# Shaping a nanobody against an SseB N-terminal domain protein

A methionine sits on a helix of the target, an SseB protein N-terminal domain-containing protein from Rosistilla, and offers a flexible, nonpolar side chain for a binder to lean on. The site also takes in nearby strands and a loop bearing an aspartate. The binder is a nanobody of 122 residues.

Target sequence, possibly one domain of the full protein: MDDLSSESVNLQPWLLLSDAGPACWQMQDDRIALAMFTDQAKAQQYATNAQLQNSQCLQPSPIDLVRTMAMCVEGAIEVAVLDPDQNSARRVFDLPVILKKVRDDLRAGKPLTW

Starting nanobody: AVQLQASGGGFVQPGGSLRLSCAASGFTFSLATMGWFRQAPGKEREFVSAITRNGGSTYYADSVKGRFTISRDNSKNTVYLQMNSLRAEDTATYYCAATLFASTKESAYGYWGQGTQVTVSS

Backbone model:
Amino acid sequence: MDDLSSESVNLQPWLLLSDAGPACWQMQDDRIALAMFTDQAKAQQYATNAQLQNSQCLQPSPIDLVRTMAMCVEGAIEVAVLDPDQNSARRVFDLPVILKKVRDDLRAGKPLTW
Amino acid sequence: AVQLQASGGGFVQPGGSLRLSCAASGFTFSLATMGWFRQAPGKEREFVSAITRNGGSTYYADSVKGRFTISRDNSKNTVYLQMNSLRAEDTATYYCAATLFASTKESAYGYWGQGTQVTVSS
């Protein structure tokens, strides 16, 4: 239950979803990343700034988030970013690496963390 | 493991109707765009229809508009294709597919079913 590593802190990020799918962010190296947010207000501000119409903020369960990340990787979206704005993001995640860690943790009976 | 199980194909005369179903598991169905593609023997696989995550948008190839209707039931994790006024050129293997992003392009779809055969002949 208790994991003192900073990499093991249980984040419950928000996604910003529209009919076209989850919001993405273009990195400086031209990769497209899944956009994730630490709170709903940041997701809403991002939607306003990016003029995303008919979007909704959603905080998926941990298993639904893992499934969303897996679907991203199958569609060639292999990175996610936390709290992106115009030119920066708070943190970058390598989705294949996260998915491997989650699979290994589940096999060892550990809780899901990121 | 992701599974997309297409069913409902069969033999039908021209002018007839069929309803295809695709039952999905192993991913969050309510977040996915679901699509139908078809491939006739000796031809490239082509787009037929797609429906966004909550049914907010539907897309149809010009060749099927007005005859085919896509729908989904998120409580049953199932997408449907109602095919009316069938013609010989609709003969193909029909595949369901899933992606996170609204698209009519085959390359955007990462999960694929095994297909179900539809044969329209007199």

All structures and outcomes here are computed predictions, and none has been tested in the laboratory. Residues are numbered sequentially along each chain, without an antibody numbering scheme.

At the start, that methionine, target M71, meets binder F27 from CDR1 and binder L100 and Y111 from CDR3, while CDR2 lies against target L17, D19 and Q56. Each step makes one or two substitutions in the template, meaning the best design so far, and is compared with it.

## CDR3 beside the target's helix and loop

What happens when Y111F removes a hydroxyl from CDR3?

Result: The variant ranks worse, so the template stays. Binder Y111 rests against target M71 and E74, whereas the phenylalanine version cannot be placed reliably. The tyrosine has no hydrogen bond to the target, so the contacts do not explain the loss.

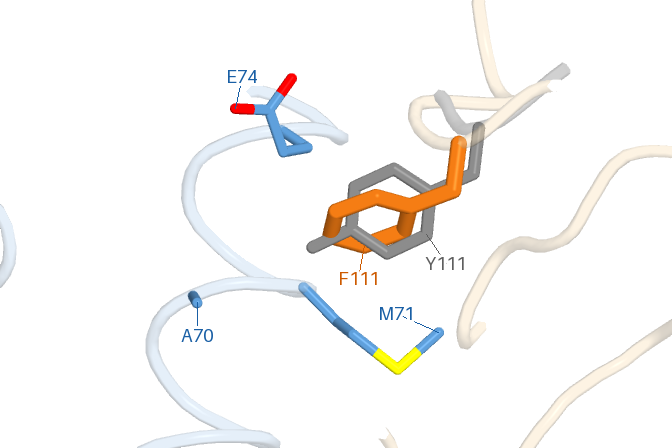
Y111F near target A70, M71 and E74, with the old side chain in gray, the new one in orange and target residues in blue. Each close-up shows one of several predicted models, with close polar atoms joined by dashes; only those that persist from model to model count as bonds in the text.

How does A102H, also in CDR3, fare?

Result: It is predicted to diminish binding and is dropped. Binder A102 nestles against target A20, and their backbones share a hydrogen bond. With histidine the binding mode is uncertain, perhaps because so close an approach leaves little room for a ring.

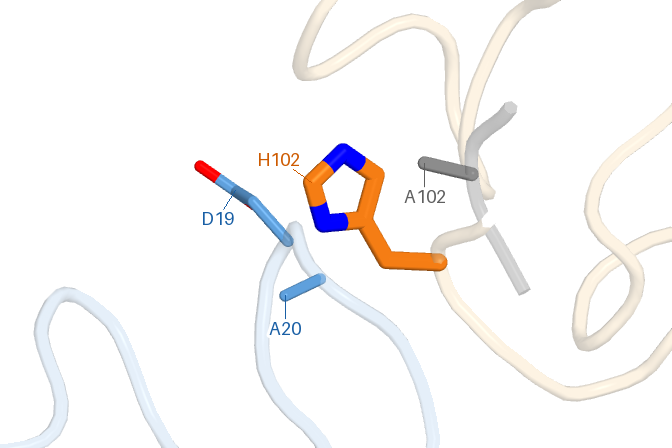
A102H beside target D19 and A20.

## CDR2 at the aspartate loop, CDR3 at the nonpolar patch

What does R53K, one positive side chain for another, do in CDR2?

Result: Lysine comes out behind in the prediction, and arginine is retained. Binder R53 lies along target L17 and hydrogen-bonds to target Q56. The variant has no dependable placement, which suggests that arginine's broad, flat tip supplies something beyond charge.

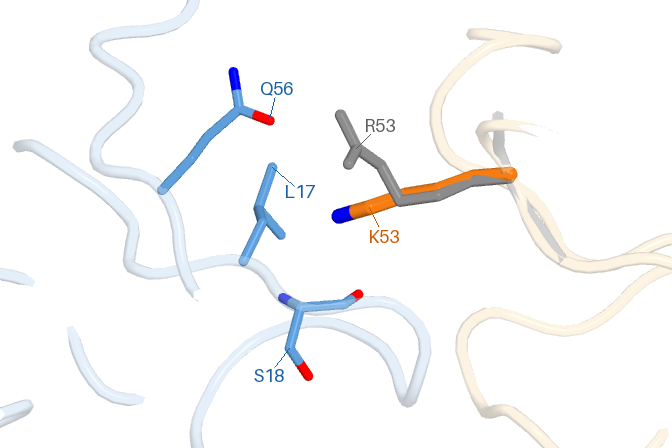
R53K laid onto the earlier design's pose, with target L17, S18 and Q56.

And N54L, at the next binder position?

Result: This design is expected to be a stronger binder and becomes the template. The asparagine has no consistent contact, but the backbones of binder L54 and R53 now both hydrogen-bond to target D19. Binder T28 loses its bond to target D64. Since the gains involve the main chain, leucine may act by settling the shape of CDR2.

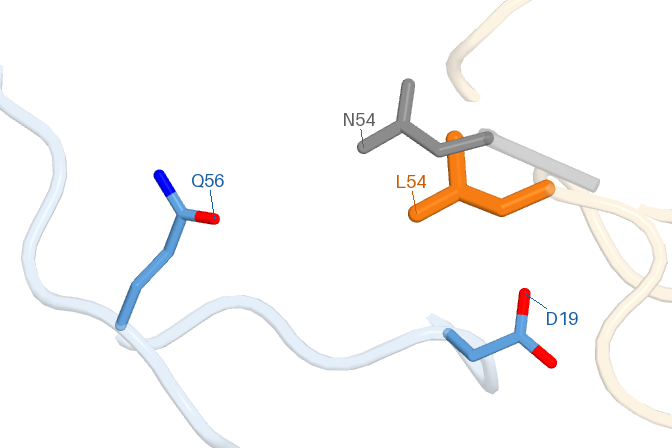
N54L with target D19 and Q56.

What is the effect of T52Y?

Result: It ranks far worse and is discarded. In the template, binder T52 both touches target D19 and hydrogen-bonds to it. Tyrosine yields no trustworthy complex, plausibly because its bulky ring carries the hydroxyl too far out.

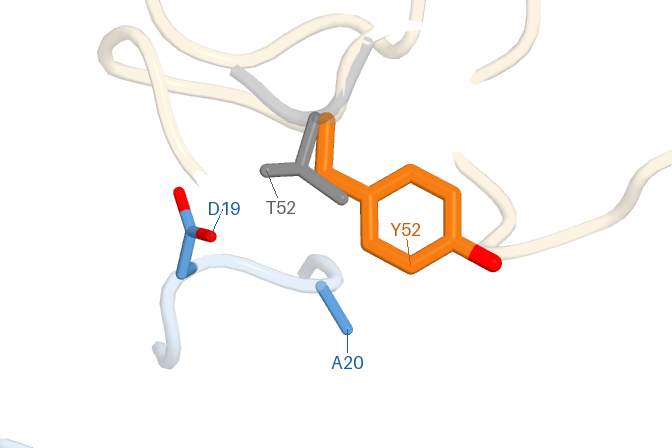
T52Y overlaid on the earlier design's pose, beside target D19 and A20.

How does the interface respond to L100Y in CDR3?

Result: The substitution is predicted to be highly damaging, and leucine stays. Binder L100 fits among target P22, T68, M71 and C72. The variant's position is unresolved, but a larger, polar-tipped side chain probably suits this mostly nonpolar hollow poorly.

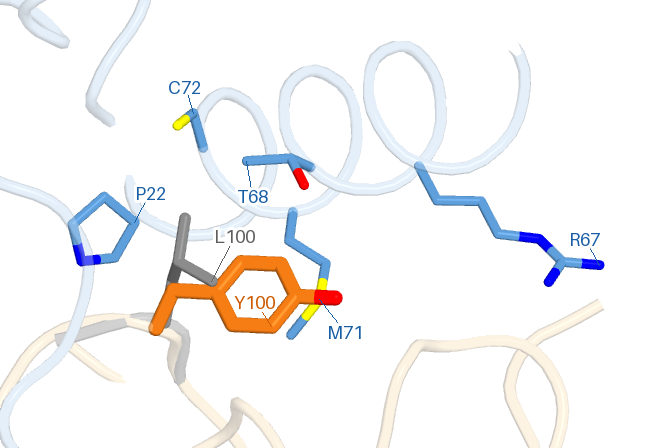
L100Y laid onto the earlier design's pose, among target P22, R67, T68, M71 and C72.

Does L54I, a swap between isomers, make a difference?

Result: Isoleucine comes out far behind in the prediction and is not kept. Binder L54 bonds to target D19 through its backbone, and no convincing arrangement emerges with isoleucine. Unlike leucine and asparagine, it branches right next to the main chain, which may hinder the turn that CDR2 makes here.

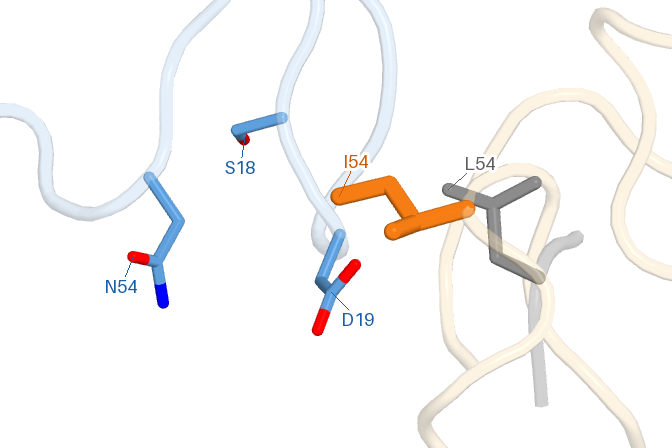
Binder L54I with the target's S18, D19 and N54.

## Positions across the CDR loops

What comes of L31M+A108K, in CDR1 and CDR3?

Result: The pair is predicted to be advantageous, and both enter the template. Binder M31 leans on target L17 as the leucine does, and binder K108, like the alanine, only grazes target G75. The contacts reveal neither the reason for the gain nor which substitution supplies it.

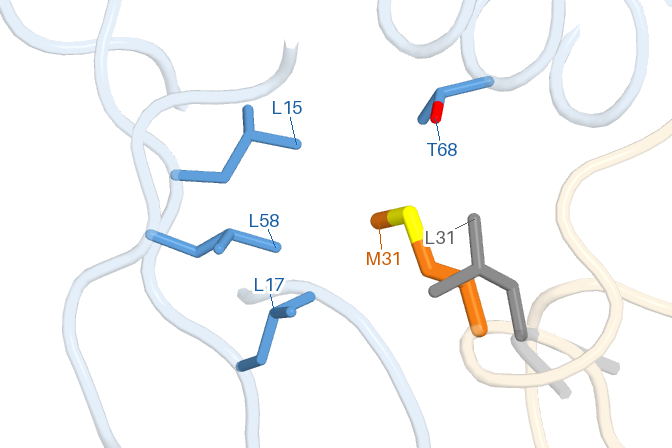
L31M among target L15, L17, L58 and T68.

What about G55P+S57I in CDR2?

Result: This variant is expected to be a much weaker binder, so neither is adopted. In the template, binder G55 brushes target D19 and the backbone of binder S57 hydrogen-bonds to it. The variant cannot be positioned with confidence. Proline restricts the backbone and isoleucine adds bulk, so either could disturb the turn.

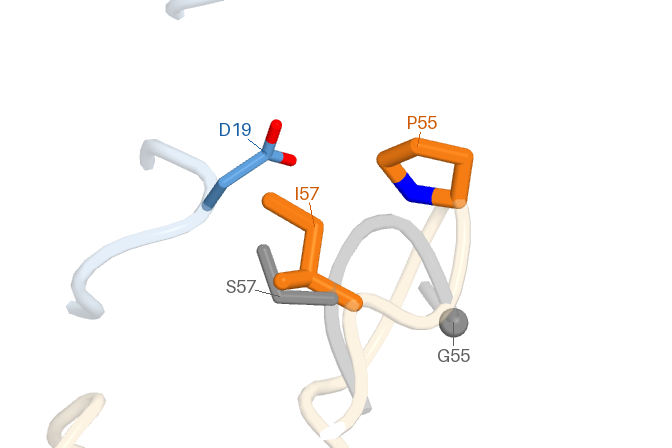
G55P+S57I around target D19.

How does A32L+G110S compare?

Result: It ranks better, and both substitutions are carried forward. Binder L32 now presses on target M71, which alanine hardly reaches. Binder S110 also meets that methionine and hydrogen-bonds to target E74, which glycine only skims.

Elsewhere, binder V2 gains contact with target R67, and binder F27 with target D64 and R67. In exchange, binder R53 loses its backbone bond to target D19, binder F101 leaves target C24, and binder Y111 leaves target E74. Fuller coverage of the helix may explain the gain, though neither substitution can take sole credit.

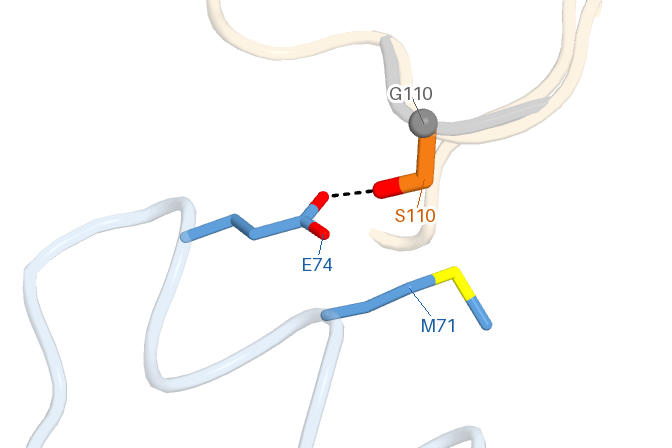
G110S with target M71 and E74, the old binder laid onto the new pose.

What follows from A102F+S110D in CDR3?

Result: Together they are predicted to diminish binding, leaving the template unchanged. Binder F102 lacks alanine's backbone bond to target A20 and scarcely reaches that residue. Binder D110 still touches target M71, but replaces a hydrogen bond to target E74 with a nearby like charge. Repulsion, bulk or both may outweigh the restored contacts of binder R53 with target D19 and binder F101 with target C24.

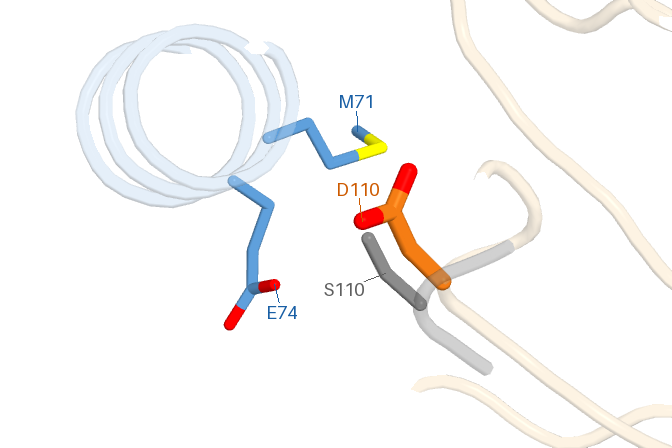
S110D next to target M71 and E74.

What if T52R puts a positive charge near target D19?

Result: The design ranks far worse and is set aside. Binder T52 holds target D19 at close range with a hydrogen bond, while arginine gives no reliable model of the complex. Taken with T52Y, this suggests that the position needs a short side chain, whatever the appeal of opposite charges.

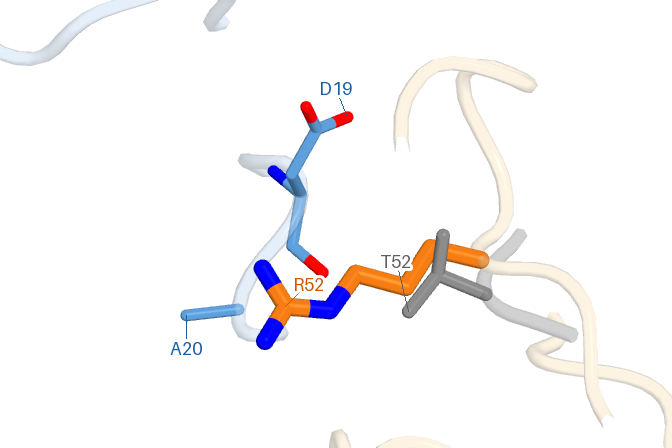
T52R beside target D19 and A20.

How does adding a hydroxyl through F101Y turn out?

Result: It is predicted to be strongly damaging, so phenylalanine remains. Binder F101 lies against target C72 and I77, and tyrosine keeps only the latter. Binder L32 also parts from target M71, and binder R53 loses its hydrogen bond to the backbone of target S18. A hydroxyl in these nonpolar surroundings may shift the whole nanobody.

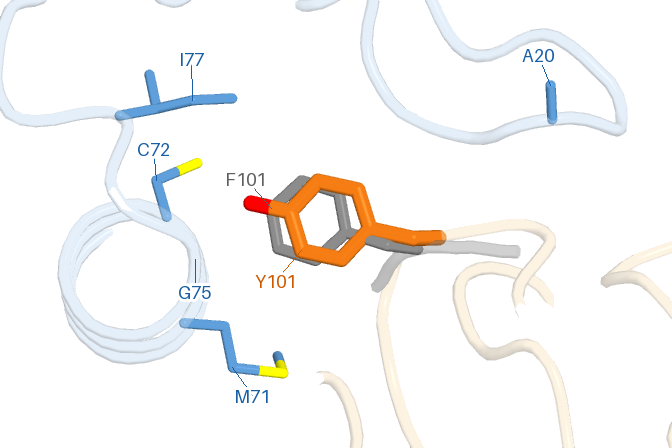
F101Y among target A20, M71, C72, G75 and I77.

Where does L32A+R53L leave the design?

Result: It comes out far behind in the prediction, and the template stands. Binder L32 covers target M71, while binder R53 touches target L17 and D19 and hydrogen-bonds to target Q56 and the target S18 backbone. The variant's placement is unclear. Alanine has less reach and leucine cannot form side-chain hydrogen bonds, so both may contribute.

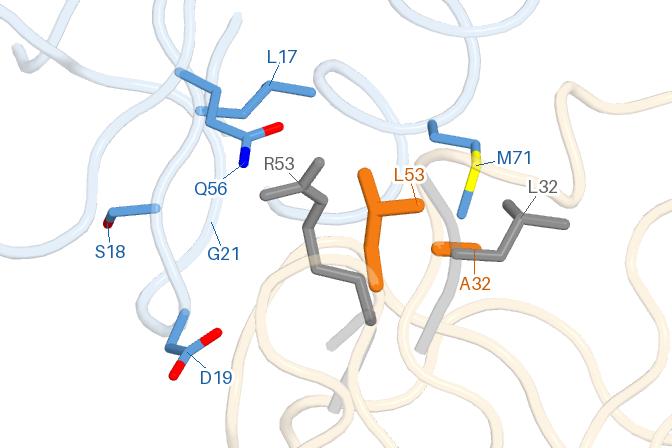
L32A+R53L with target L17, S18, D19, G21, Q56 and M71.

What does G56N+Y111V do?

Result: The pair is predicted to be tolerated, ranking about the same, and is not carried forward. Binder N56 keeps glycine's backbone bond to target D19 and also settles against it. Binder V111 still meets target M71, so a ring seems dispensable there, at least in this pairing.

Other changes appear to cancel out. Binder F27, R53 and F101 gain contacts with target T68, D19 and C24 respectively, while binder V2, M31 and S110 lose theirs with target R67, L58 and M71.

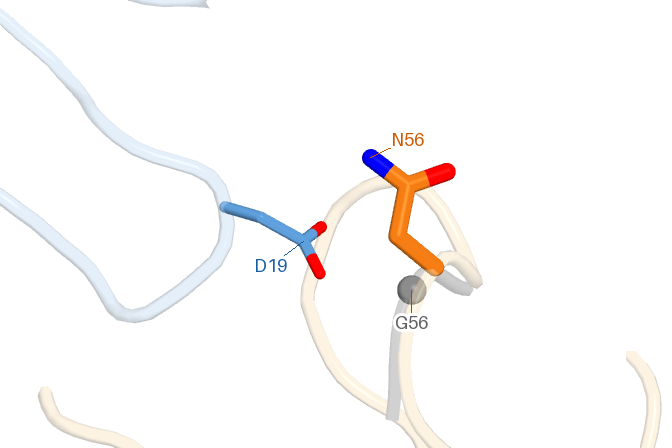
G56N beside target D19.

## The loop bases and the CDR2 turn

What happens when T33S trims a methyl group from CDR1?

Result: It is predicted to boost binding and joins the template. Binder T33 has no lasting contact, and serine only brushes target A20. However, the backbones of binder R53 and G55 gain hydrogen bonds to target D19, and binder F101 reaches target G21, while binder A102 loses its hold on target A20. The benefit is probably indirect, with the smaller residue letting neighbouring loops resettle.

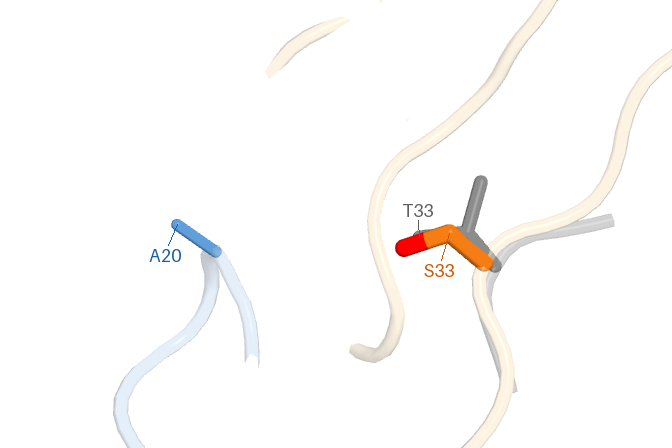
T33S near target A20.

And T99I, at the base of CDR3?

Result: A weaker binder is expected, so threonine stays. Binder T99 lightly touches target M71, and isoleucine finds no consistent partner. Binder F101 gains target C72 and C24, and binder A102 regains its backbone bond to target A20, but binder G55 loses its bond to target D19. These mixed changes offer no clear explanation.

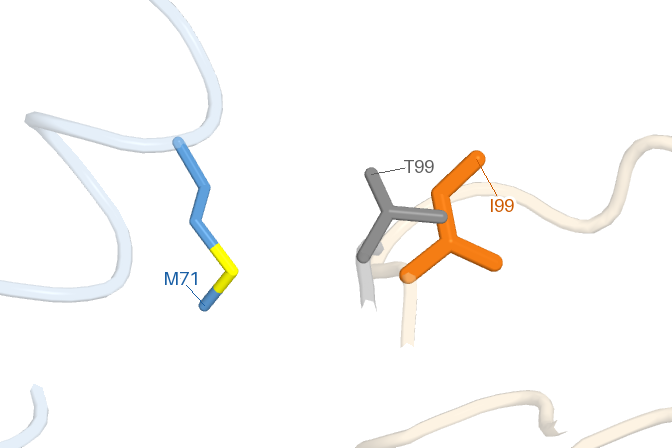
T99I near target M71.

How does G55H in the CDR2 turn fare?

Result: It ranks worse, and glycine is kept. Binder H55 retains the backbone bond to target D19, adds another hydrogen bond to it, and rests against target D19 and N54. Binder M31 gains target P60 and D64, and binder L54 gains target S55. Yet binder L32 leaves target M71, and binder R53 loses its packing and backbone bond with target D19. The new contacts may come at the cost of more valuable ones.

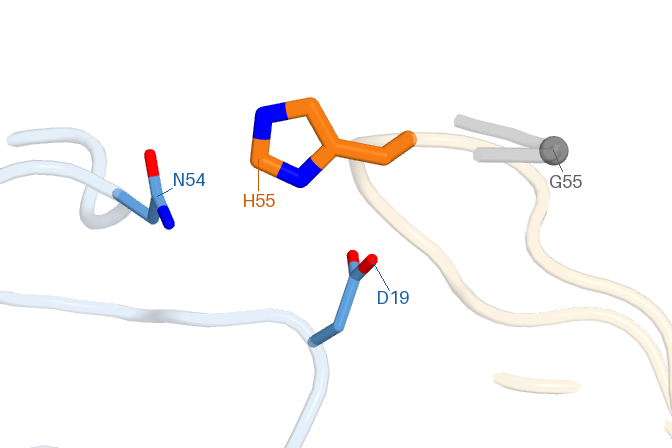
G55H with target D19 and N54, the old binder laid onto the new pose.

## The whole interface

The best design carries L31M+A32L+T33S+N54L+A108K+G110S. It ranks far better than the starting nanobody, and its interface is predicted with confidence.

Final sequence: AVQLQASGGGFVQPGGSLRLSCAASGFTFSMLSMGWFRQAPGKEREFVSAITRLGGSTYYADSVKGRFTISRDNSKNTVYLQMNSLRAEDTATYYCAATLFASTKESKYSYWGQGTQVTVSS

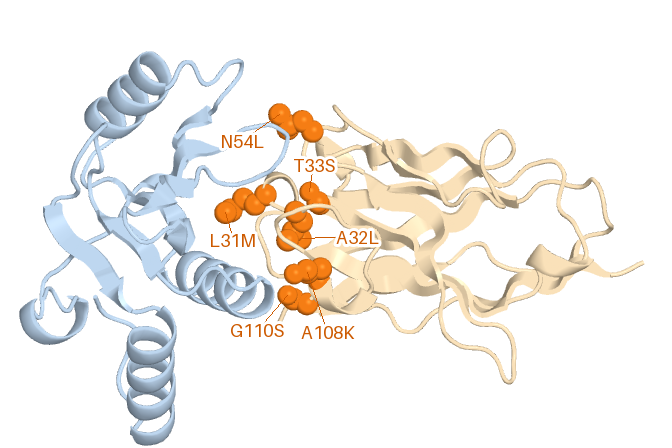
The final complex, with the target in pale blue, the binder in pale orange and side chains that differ from the start as orange spheres.

What does this target want from a binder?

On the helix, the predictions favor nonpolar cover for target M71, supplied by binder F27, L32, L100 and Y111, with binder F101 lying between the target's loop and its I77. Polar contacts border this patch: binder S110 bonds to target E74, binder T28 to target D64, and the binder G26 backbone to target R67.

Around target D19, they favor a CDR2 turn that offers backbone hydrogen bonds from binder positions 53 to 56. The preferred binder residues are a short threonine at 52, leucine at 54, glycine at 55, and an arginine at 53 that also reaches target L17, S18 and Q56. Serine is favored over threonine at binder position 33.

The predictions argue against bulky residues at binder positions 52, 55 and 102, tyrosine at 100 or 101, isoleucine at 54 or 99, lysine at 53 and phenylalanine at 111. More tentatively, they also disfavor a negative charge facing target E74.